# Substitutions in a minibinder against the ribonuclease P protein

Target, the protein component of bacterial ribonuclease P: MPRQTRDERLRREERLRRKRDFETIAHEGIRRHTKNFLIIMRKNDRGFSRVGAVASKRLGGAVERNRVKRMMREFFRKNKDRLPPSTDYVIVGKKGAEDLPYDHVVDELSALLKLRGEDNQRSGSASL

Starting minibinder, 84 residues: EETLEELEEALIEAVSLLEAAMKAGAPPEEVREIAKKALAAFFDVILYYDENEDDEDDYPPEIDEAAAKLEKYLDEVFEGEESQ

Modelled complex:
């Protein structure tokens, strides 16, 4: 494995871990879903974004669930500067996510979070 | 602090309520509120496992079934949800 850069590491304060925070986002967050993922988003006032990675027990055992959680956290780590700022994210891996390579996880989550919307916004003459 | 069994019982009950509301044709806003509560209960269970290293244990078939139903119902209940 290549070494992680310091700026791409997920800091402890960037992880959603408290029961209260998960309860709040479940009730107040905006949800988007794909075949393999559910993402819930809620603006916060912290000045930085946080991520909670959740894997359904239906994915399999601890090895499978931990692999999927690592991929979701790695996606967040590498893309957080491109995501809406000061926002809490919960990413739920659904059944089927255990079979995905990281590239497919990136593609699916990028589409869900609209990380390529910059190009659509820059050009008034571009096709949809 | 709640025990894992209490959290799991809350999840099962919340999913049962969601399923009953959907089956009864309850108003969509009511169904969505019940679904949000079921999702919160699901997170409580998952957070327990993340903090207490119970990932290696078998879990009761009722929990597996409840989680499967929740995943399915969340897609159905929020299918029409757009950015608000």
């Amino acid at each position: 494995m290549p070494r992680q850069t310091r700026d791409e590491r997920l800091r402890r304060e960037e992880r959603l871990r408290r029961k209260r925070d998960f309860e709040t986002i479940a009730h107040e967050g905006i949800r988007r879903h794909t075949k393999n993922f559910l993402i819930i988003m809620r603006k916060n006032d912290r000045g930085f974004s946080r991520v909670g990675a959740v894997a359904s027990k239906r994915l399999g055992g601890a090895v499978e669930r931990n692999r999927v959680k690592r991929m979701m956290r790695e996606f967040f780590r590498k893309n957080k500067d491109r995501l809406p700022p000061s926002t809490d994210y919960v990413i739920v891996g659904k059944k089927g996510a255990e079979d995905l390579p990281y590239d497919h996880v990136v593609d699916e989550l990028s589409a869900l979070l609209k990380l390529r919307g910059e190009d659509n916004q820059r050009s008034g003459s571009a096709s949809l | 602090e709640e025990t894992l069994e209490e959290l799991e019982e809350a999840l099962i009950e919340a999913v049962s309520l969601l399923e009953a509301a959907m089956k009864a044709g309850a108003p969509p806003e009511e169904v969505r509120e019940i679904a949000k509560k079921a999702l919160a209960a699901f997170f409580d269970v998952i957070l327990y496992y993340d903090e207490n290293e119970d990932d290696e244990d078998d879990y009761p078939p009722e929990i597996d079934e409840a989680a499967a139903k929740l995943e399915k119902y969340l897609d159905e209940v929020f299918e029409g949800e757009e950015s608000q």

The target site centred on a hydrophobic patch formed by strand residues Ile40, Val54, Val90 and Val92 and helical residues Phe22 and Ala26. Around it lay His27, His33 and many basic side chains, including Arg31, Lys57, Arg58, Arg65, Lys69 and Lys94. The starting binder covered the patch with helix 2, while the following loop and helix 3 met the basic rim. All structures and effects reported here were predicted by a structural model and, although plausible, remain untested.

## 1. Leu39→Gln

Binder Leu39, in helix 2, rested against target Ala26 and Ile40. With Leu39→Gln, predicted target engagement improved greatly over the starting design, making this the running best. Glutamine kept both contacts, binder Asp55 and Asp57 engaged target Lys57, and binder Lys36 no longer lay near the like-charged target Arg31. An amide may have suited this border between hydrophobic and charged surface better than leucine.

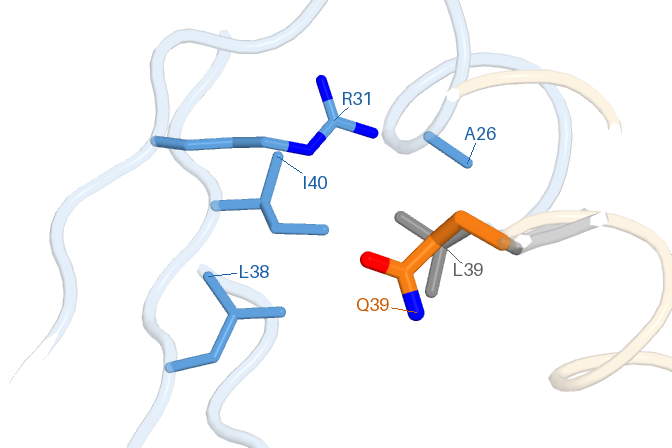
Leu39→Gln, with the old side chain in gray, the new one in orange, and target Ala26, Arg31, Leu38 and Ile40 in blue. The close-ups each come from a single predicted structure, whose polar contacts are dashed; a bond that most other predictions lack is treated as absent in the text.

## 2. Ala40→Val and Glu82→Asn

Binder Ala40 (helix 2) touched target Glu23, and Glu82 (helix 3) touched target Arg32. The prediction for this pair was enhanced binding, and both substitutions were carried forward. Val40 stayed against Glu23, while Asn82 kept Arg32 and added hydrogen bonds to the backbone and side chain of target His33. These bonds offered a plausible explanation, although neither substitution was tested alone.

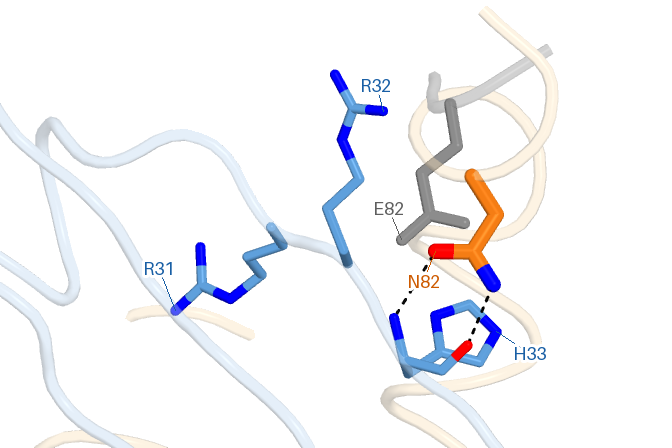
Glu82→Asn beside target Arg31, Arg32 and His33.

## 3. Gln39→Leu and Asp75→Asn

Binder Gln39 contacted target Ala26 and Ile40, while Asp75 (helix 3) touched target His33 and formed a salt bridge with Lys94. Computationally, the binder carrying both substitutions bound far less favorably than the running best. Leu39 kept the same partners, and Asn75 hydrogen-bonded to His33 but lost the salt bridge. The missing charge, the return of leucine, or both could have been responsible.

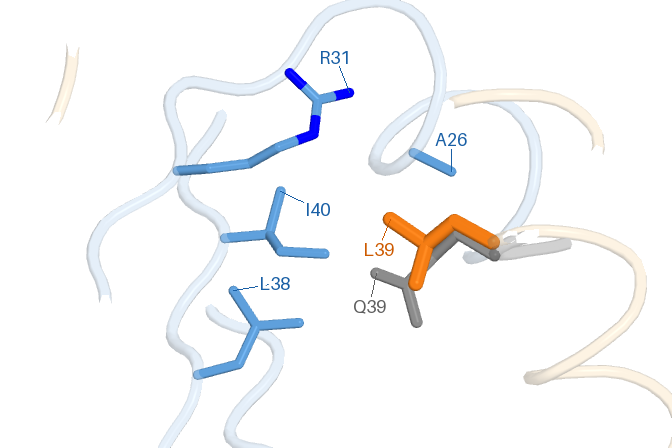
Gln39→Leu with target Ala26, Arg31, Leu38 and Ile40.

## 4. Gln39→Leu and Val40→Ala

This design restored the starting residues at binder Gln39, which touched target Ala26 and Ile40, and Val40, which touched target Glu23. The predicted effect on binding was strongly detrimental. Ala40 only grazed target Ala26 and His27, binder Lys36 again approached target Arg31, and binder Asp50 lost its salt bridge to target Arg65. Looser packing and renewed repulsion may both have contributed.

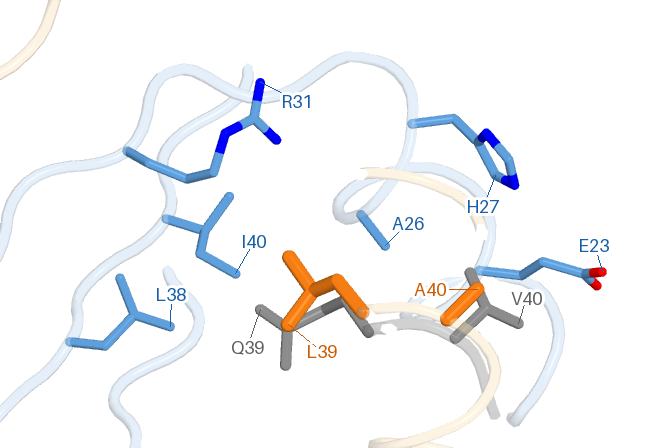
Gln39→Leu and Val40→Ala near target Glu23, Ala26, His27, Arg31 and Ile40.

## 5. Tyr59→Glu and Glu71→Tyr

Binder Tyr59, in the loop, lay against target Lys57, while Glu71 (helix 3) paired with target Arg58 and touched Lys94. Predicted affinity diminished sharply versus the running best. The binder could not be placed reliably, so no new contacts could be assigned. Removing aromatic packing and a salt bridge together may have undermined its hold on the basic rim.

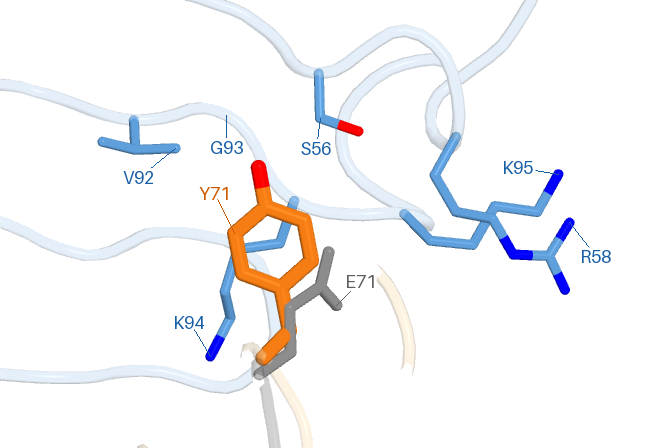
Glu71→Tyr with target Ser56, Arg58, Val92, Lys94 and Lys95.

## 6. Phe43→Leu and Glu81→Trp

Binder Phe43 (helix 2) spanned the hydrophobic patch, and Glu81 (helix 3) hydrogen-bonded to the backbone of target Arg31. Together, the substitutions amounted to a large predicted loss for binding. Leu43 reached only target Val54, and Trp81 found no stable partner. Leucine was probably too small to replace the ring, although its effect was not separated from that of the lost hydrogen bond.

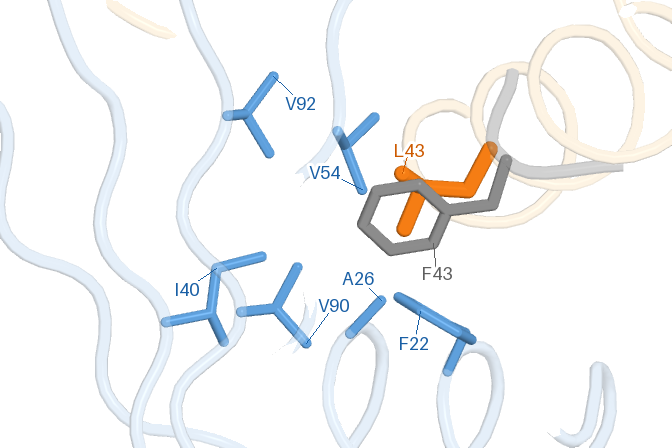
Phe43→Leu among target Phe22, Ala26, Ile40, Val54, Val90 and Val92.

## 7. Gln39→Leu and Glu79→Ser

Binder Gln39 lay against target Ala26 and Ile40, whereas Glu79 (helix 3) only brushed target His33. Modelled target engagement was greatly reduced relative to the running best. Both positions kept their contacts, but binder Lys36 again sat near target Arg31. Every return to Leu39 had fared much worse, which suggested a preference for glutamine, as did the isolated substitution in design 1.

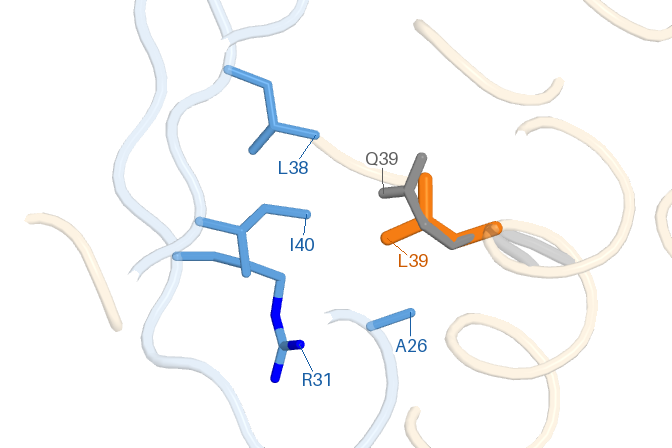
Gln39→Leu alongside target Ala26, Arg31, Leu38 and Ile40.

## 8. Phe42→Ile and Glu81→Ile

Binder Phe42 (helix 2) touched target Ser56, and Glu81 bonded to the backbone of target Arg31. The prediction for this design was reduced binding. Neither isoleucine held a steady contact. Isoleucine presumably lacked the reach of phenylalanine at position 42 and, like tryptophan, could not replace glutamate as a hydrogen-bond acceptor at position 81.

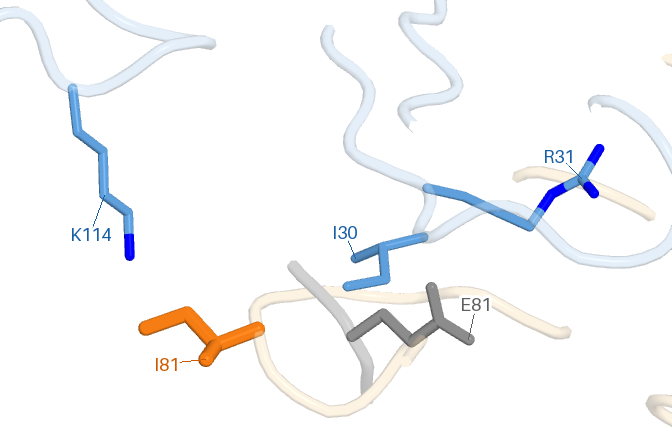
Glu81→Ile near target Ile30, Arg31 and Lys114.

## 9. Ser83→Asn

Binder Ser83, at the end of helix 3, had no persistent contact with the target. Computationally, the binder carrying Ser83→Asn bound comparably to the running best, and the substitution was not kept. Asparagine also found no partner, consistent with a position outside the interface.

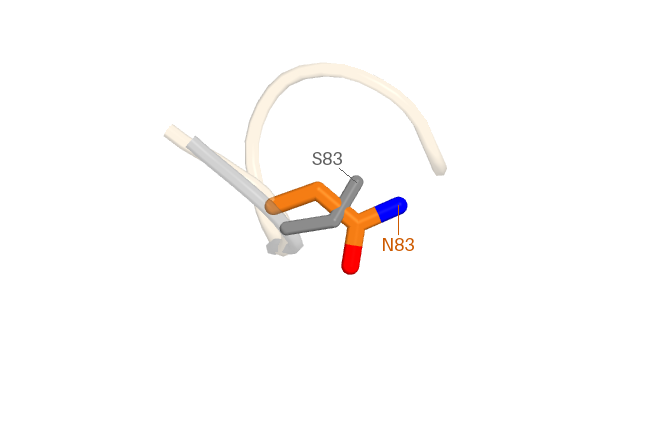
Ser83→Asn, with no target residue close enough to be drawn.

## 10. Ala68→Asp

Binder Ala68 (helix 3) sat against target Arg58. The predicted effect of Ala68→Asp on binding was detrimental. Aspartate formed a salt bridge with Arg58, but binder Gln39 lost its packing against target Ala26 and Ile40, and binder Asp50 lost target Arg65. The new ion pair may have shifted the binder at the expense of helix 2.

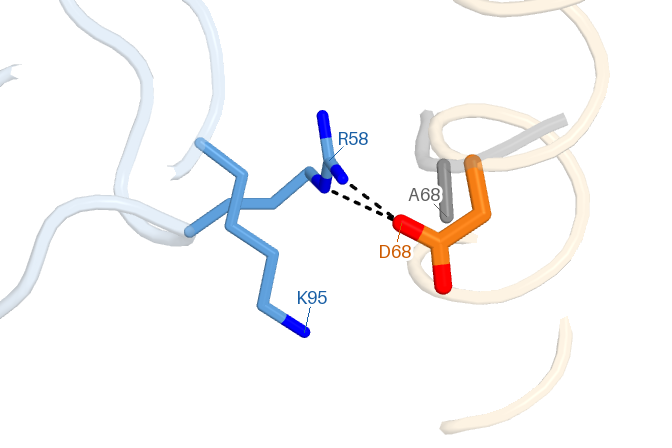
Ala68→Asp with target Arg58 and Lys95.

## 11. Ala68→Tyr and Glu71→Trp

Binder Ala68 and Glu71 both contacted target Arg58, the latter through a salt bridge. With aromatic residues at both positions, predicted affinity fell far below that of the running best. No reliable bound arrangement emerged, as in design 5, which also replaced Glu71. This suggested a need for the glutamate, although crowding by the large rings was also possible.

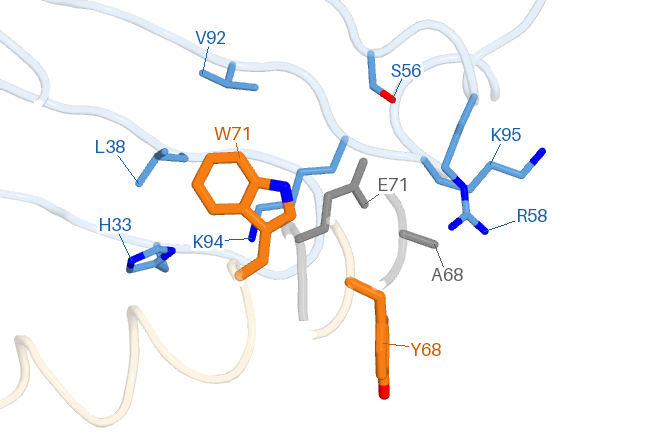
Ala68→Tyr and Glu71→Trp near target His33, Arg58, Val92, Lys94 and Lys95.

## 12. Lys37→Leu and Gln84→Trp

Binder Lys37 (helix 2) and the terminal Gln84 made only glancing contact with target His27 and Lys114, respectively. The pair was a predicted loss for binding. Leu37 packed against His27, and Trp84 against target Arg32, Ala111, Leu112 and Leu115, while binder Asn82 lost its hydrogen bond to the side chain of target His33. The added packing may have disturbed this polar contact, but the cause was unclear.

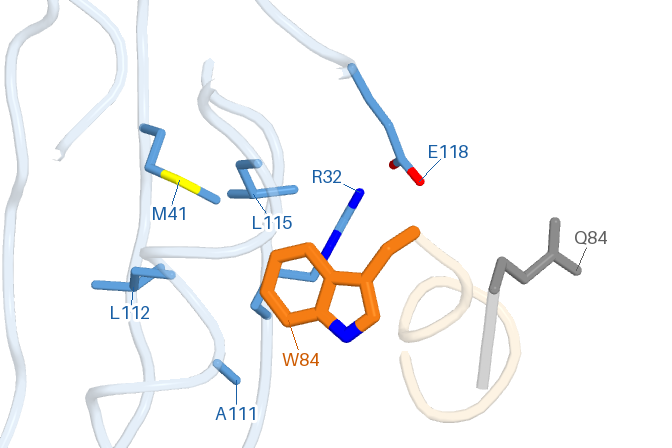
Gln84→Trp, with the old binder laid onto the new pose, near target Arg32, Ala111, Leu112 and Leu115.

## 13. Lys36→His

Binder Lys36 (helix 2) lay along target His27 and hydrogen-bonded to its backbone. Lys36→His greatly reduced predicted target engagement relative to the running best. Histidine kept the hydrogen bond but not the packing, and binder Gln39, Asp50 and Ala67 lost contact with target Ala26, Arg65 and Arg58, respectively. The long, flexible lysine may have helped seat helix 2.

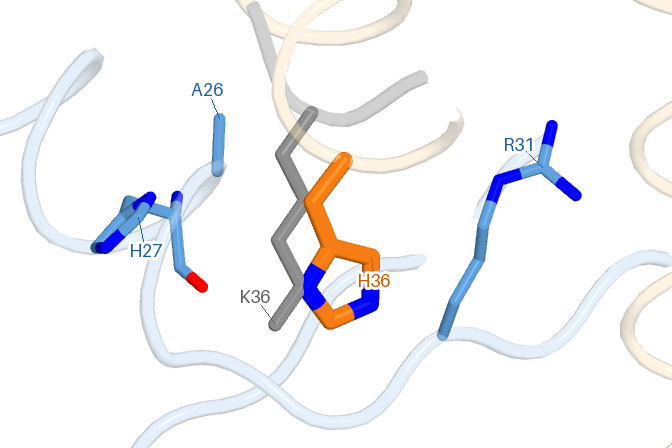
Lys36→His beside target Ala26, His27 and Arg31.

## 14. Lys37→Asn and Leu47→Phe

In helix 2, binder Lys37 grazed target His27, and Leu47 touched target Phe22. The prediction was enhanced binding, and this design became the running best. Asn37 hydrogen-bonded to His27, and Phe47 reached target Val54 as well as Phe22. Binder Gln39 exchanged its packing for a hydrogen bond to target Arg31. The larger ring and the new polar bonds could each have helped, but their shares were not resolved.

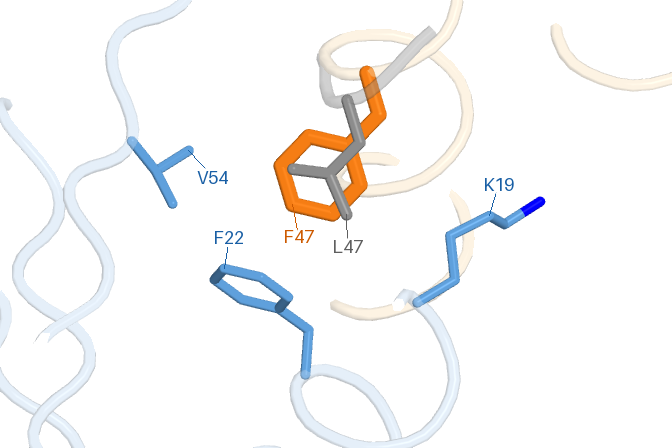
Leu47→Phe with target Lys19, Phe22 and Val54.

## 15. Ala68→Asp and Gly80→Asp

Binder Ala68 now scarcely reached target Arg58, and Gly80, also in helix 3, had no steady partner. Computationally, the binder carrying both aspartates bound comparably to the running best, and neither was kept. Asp68 paired with Arg58, binder Ala67 lost contact with that arginine, and Asp80 remained free. As in design 10, the added salt bridge brought no evident net benefit.

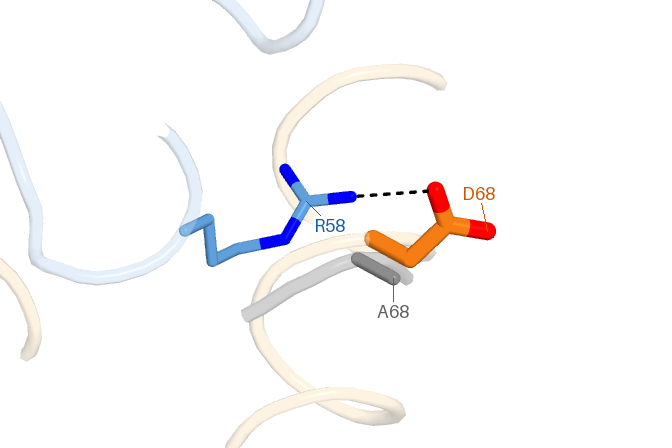
Ala68→Asp beside target Arg58.

## 16. Asp75→Thr

Binder Asp75 touched target His33 and formed a salt bridge with target Lys94. The predicted effect of Asp75→Thr on binding was detrimental. Threonine kept His33 but lost Lys94, and the bond between binder Gln39 and target Arg31 also disappeared. Together with design 3, this suggested that the negative charge at position 75 mattered.

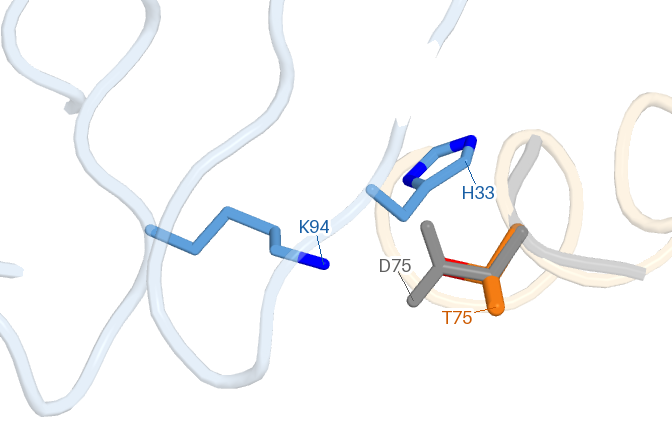
Asp75→Thr with target His33 and Lys94.

## The final design and the target's preferences

Design 14 was the best overall. It carried Lys37→Asn, Leu39→Gln, Ala40→Val, Leu47→Phe and Glu82→Asn, and was predicted to bind far better than the starting binder, through a confidently modelled interface.

Final sequence: EETLEELEEALIEAVSLLEAAMKAGAPPEEVREIAKNAQVAFFDVIFYYDENEDDEDDYPPEIDEAAAKLEKYLDEVFEGENSQ

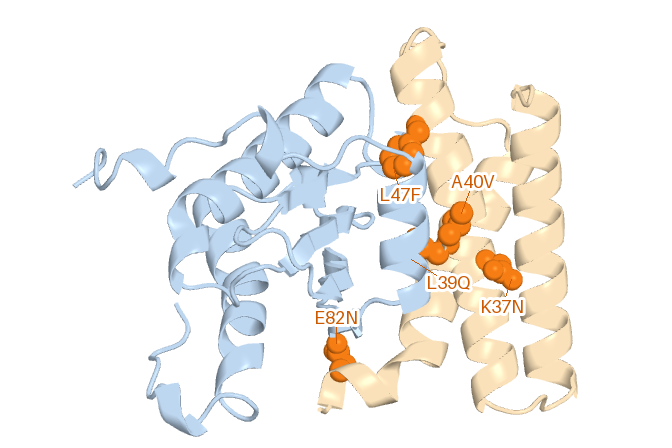
The final complex, with the target in pale blue, the binder in pale orange and the side chains that differ from the start as orange spheres.

The predictions favored an aromatic centre on binder helix 2, with Phe43 against target Val54, Val90 and Val92, Phe47 against target Phe22 and Val54, and Phe42 against target Ser56. Beside it, they favored Val40 against target Glu23 and polar side chains near target His27 and Arg31: most clearly Gln39 and Lys36, and possibly Asn37. Along the rim, the preferred binder paired Asp50, Glu71 and Asp75 with target Lys69, Arg58 and Lys94, respectively. It also laid Tyr59 against target Lys57 and used Glu81 and Asn82 to hydrogen-bond to the target strand from Arg31 to His33.

The predictions disfavored leucine at binder position 39, histidine at 36 and loss of the charge at 75. Paired substitutions also argued against aliphatic residues at 42 and 43, aromatic residues at 71 and hydrophobic residues at 81. Designs that added a salt bridge at 68 or hydrophobic packing at 84 lost contacts elsewhere and gained no predicted affinity.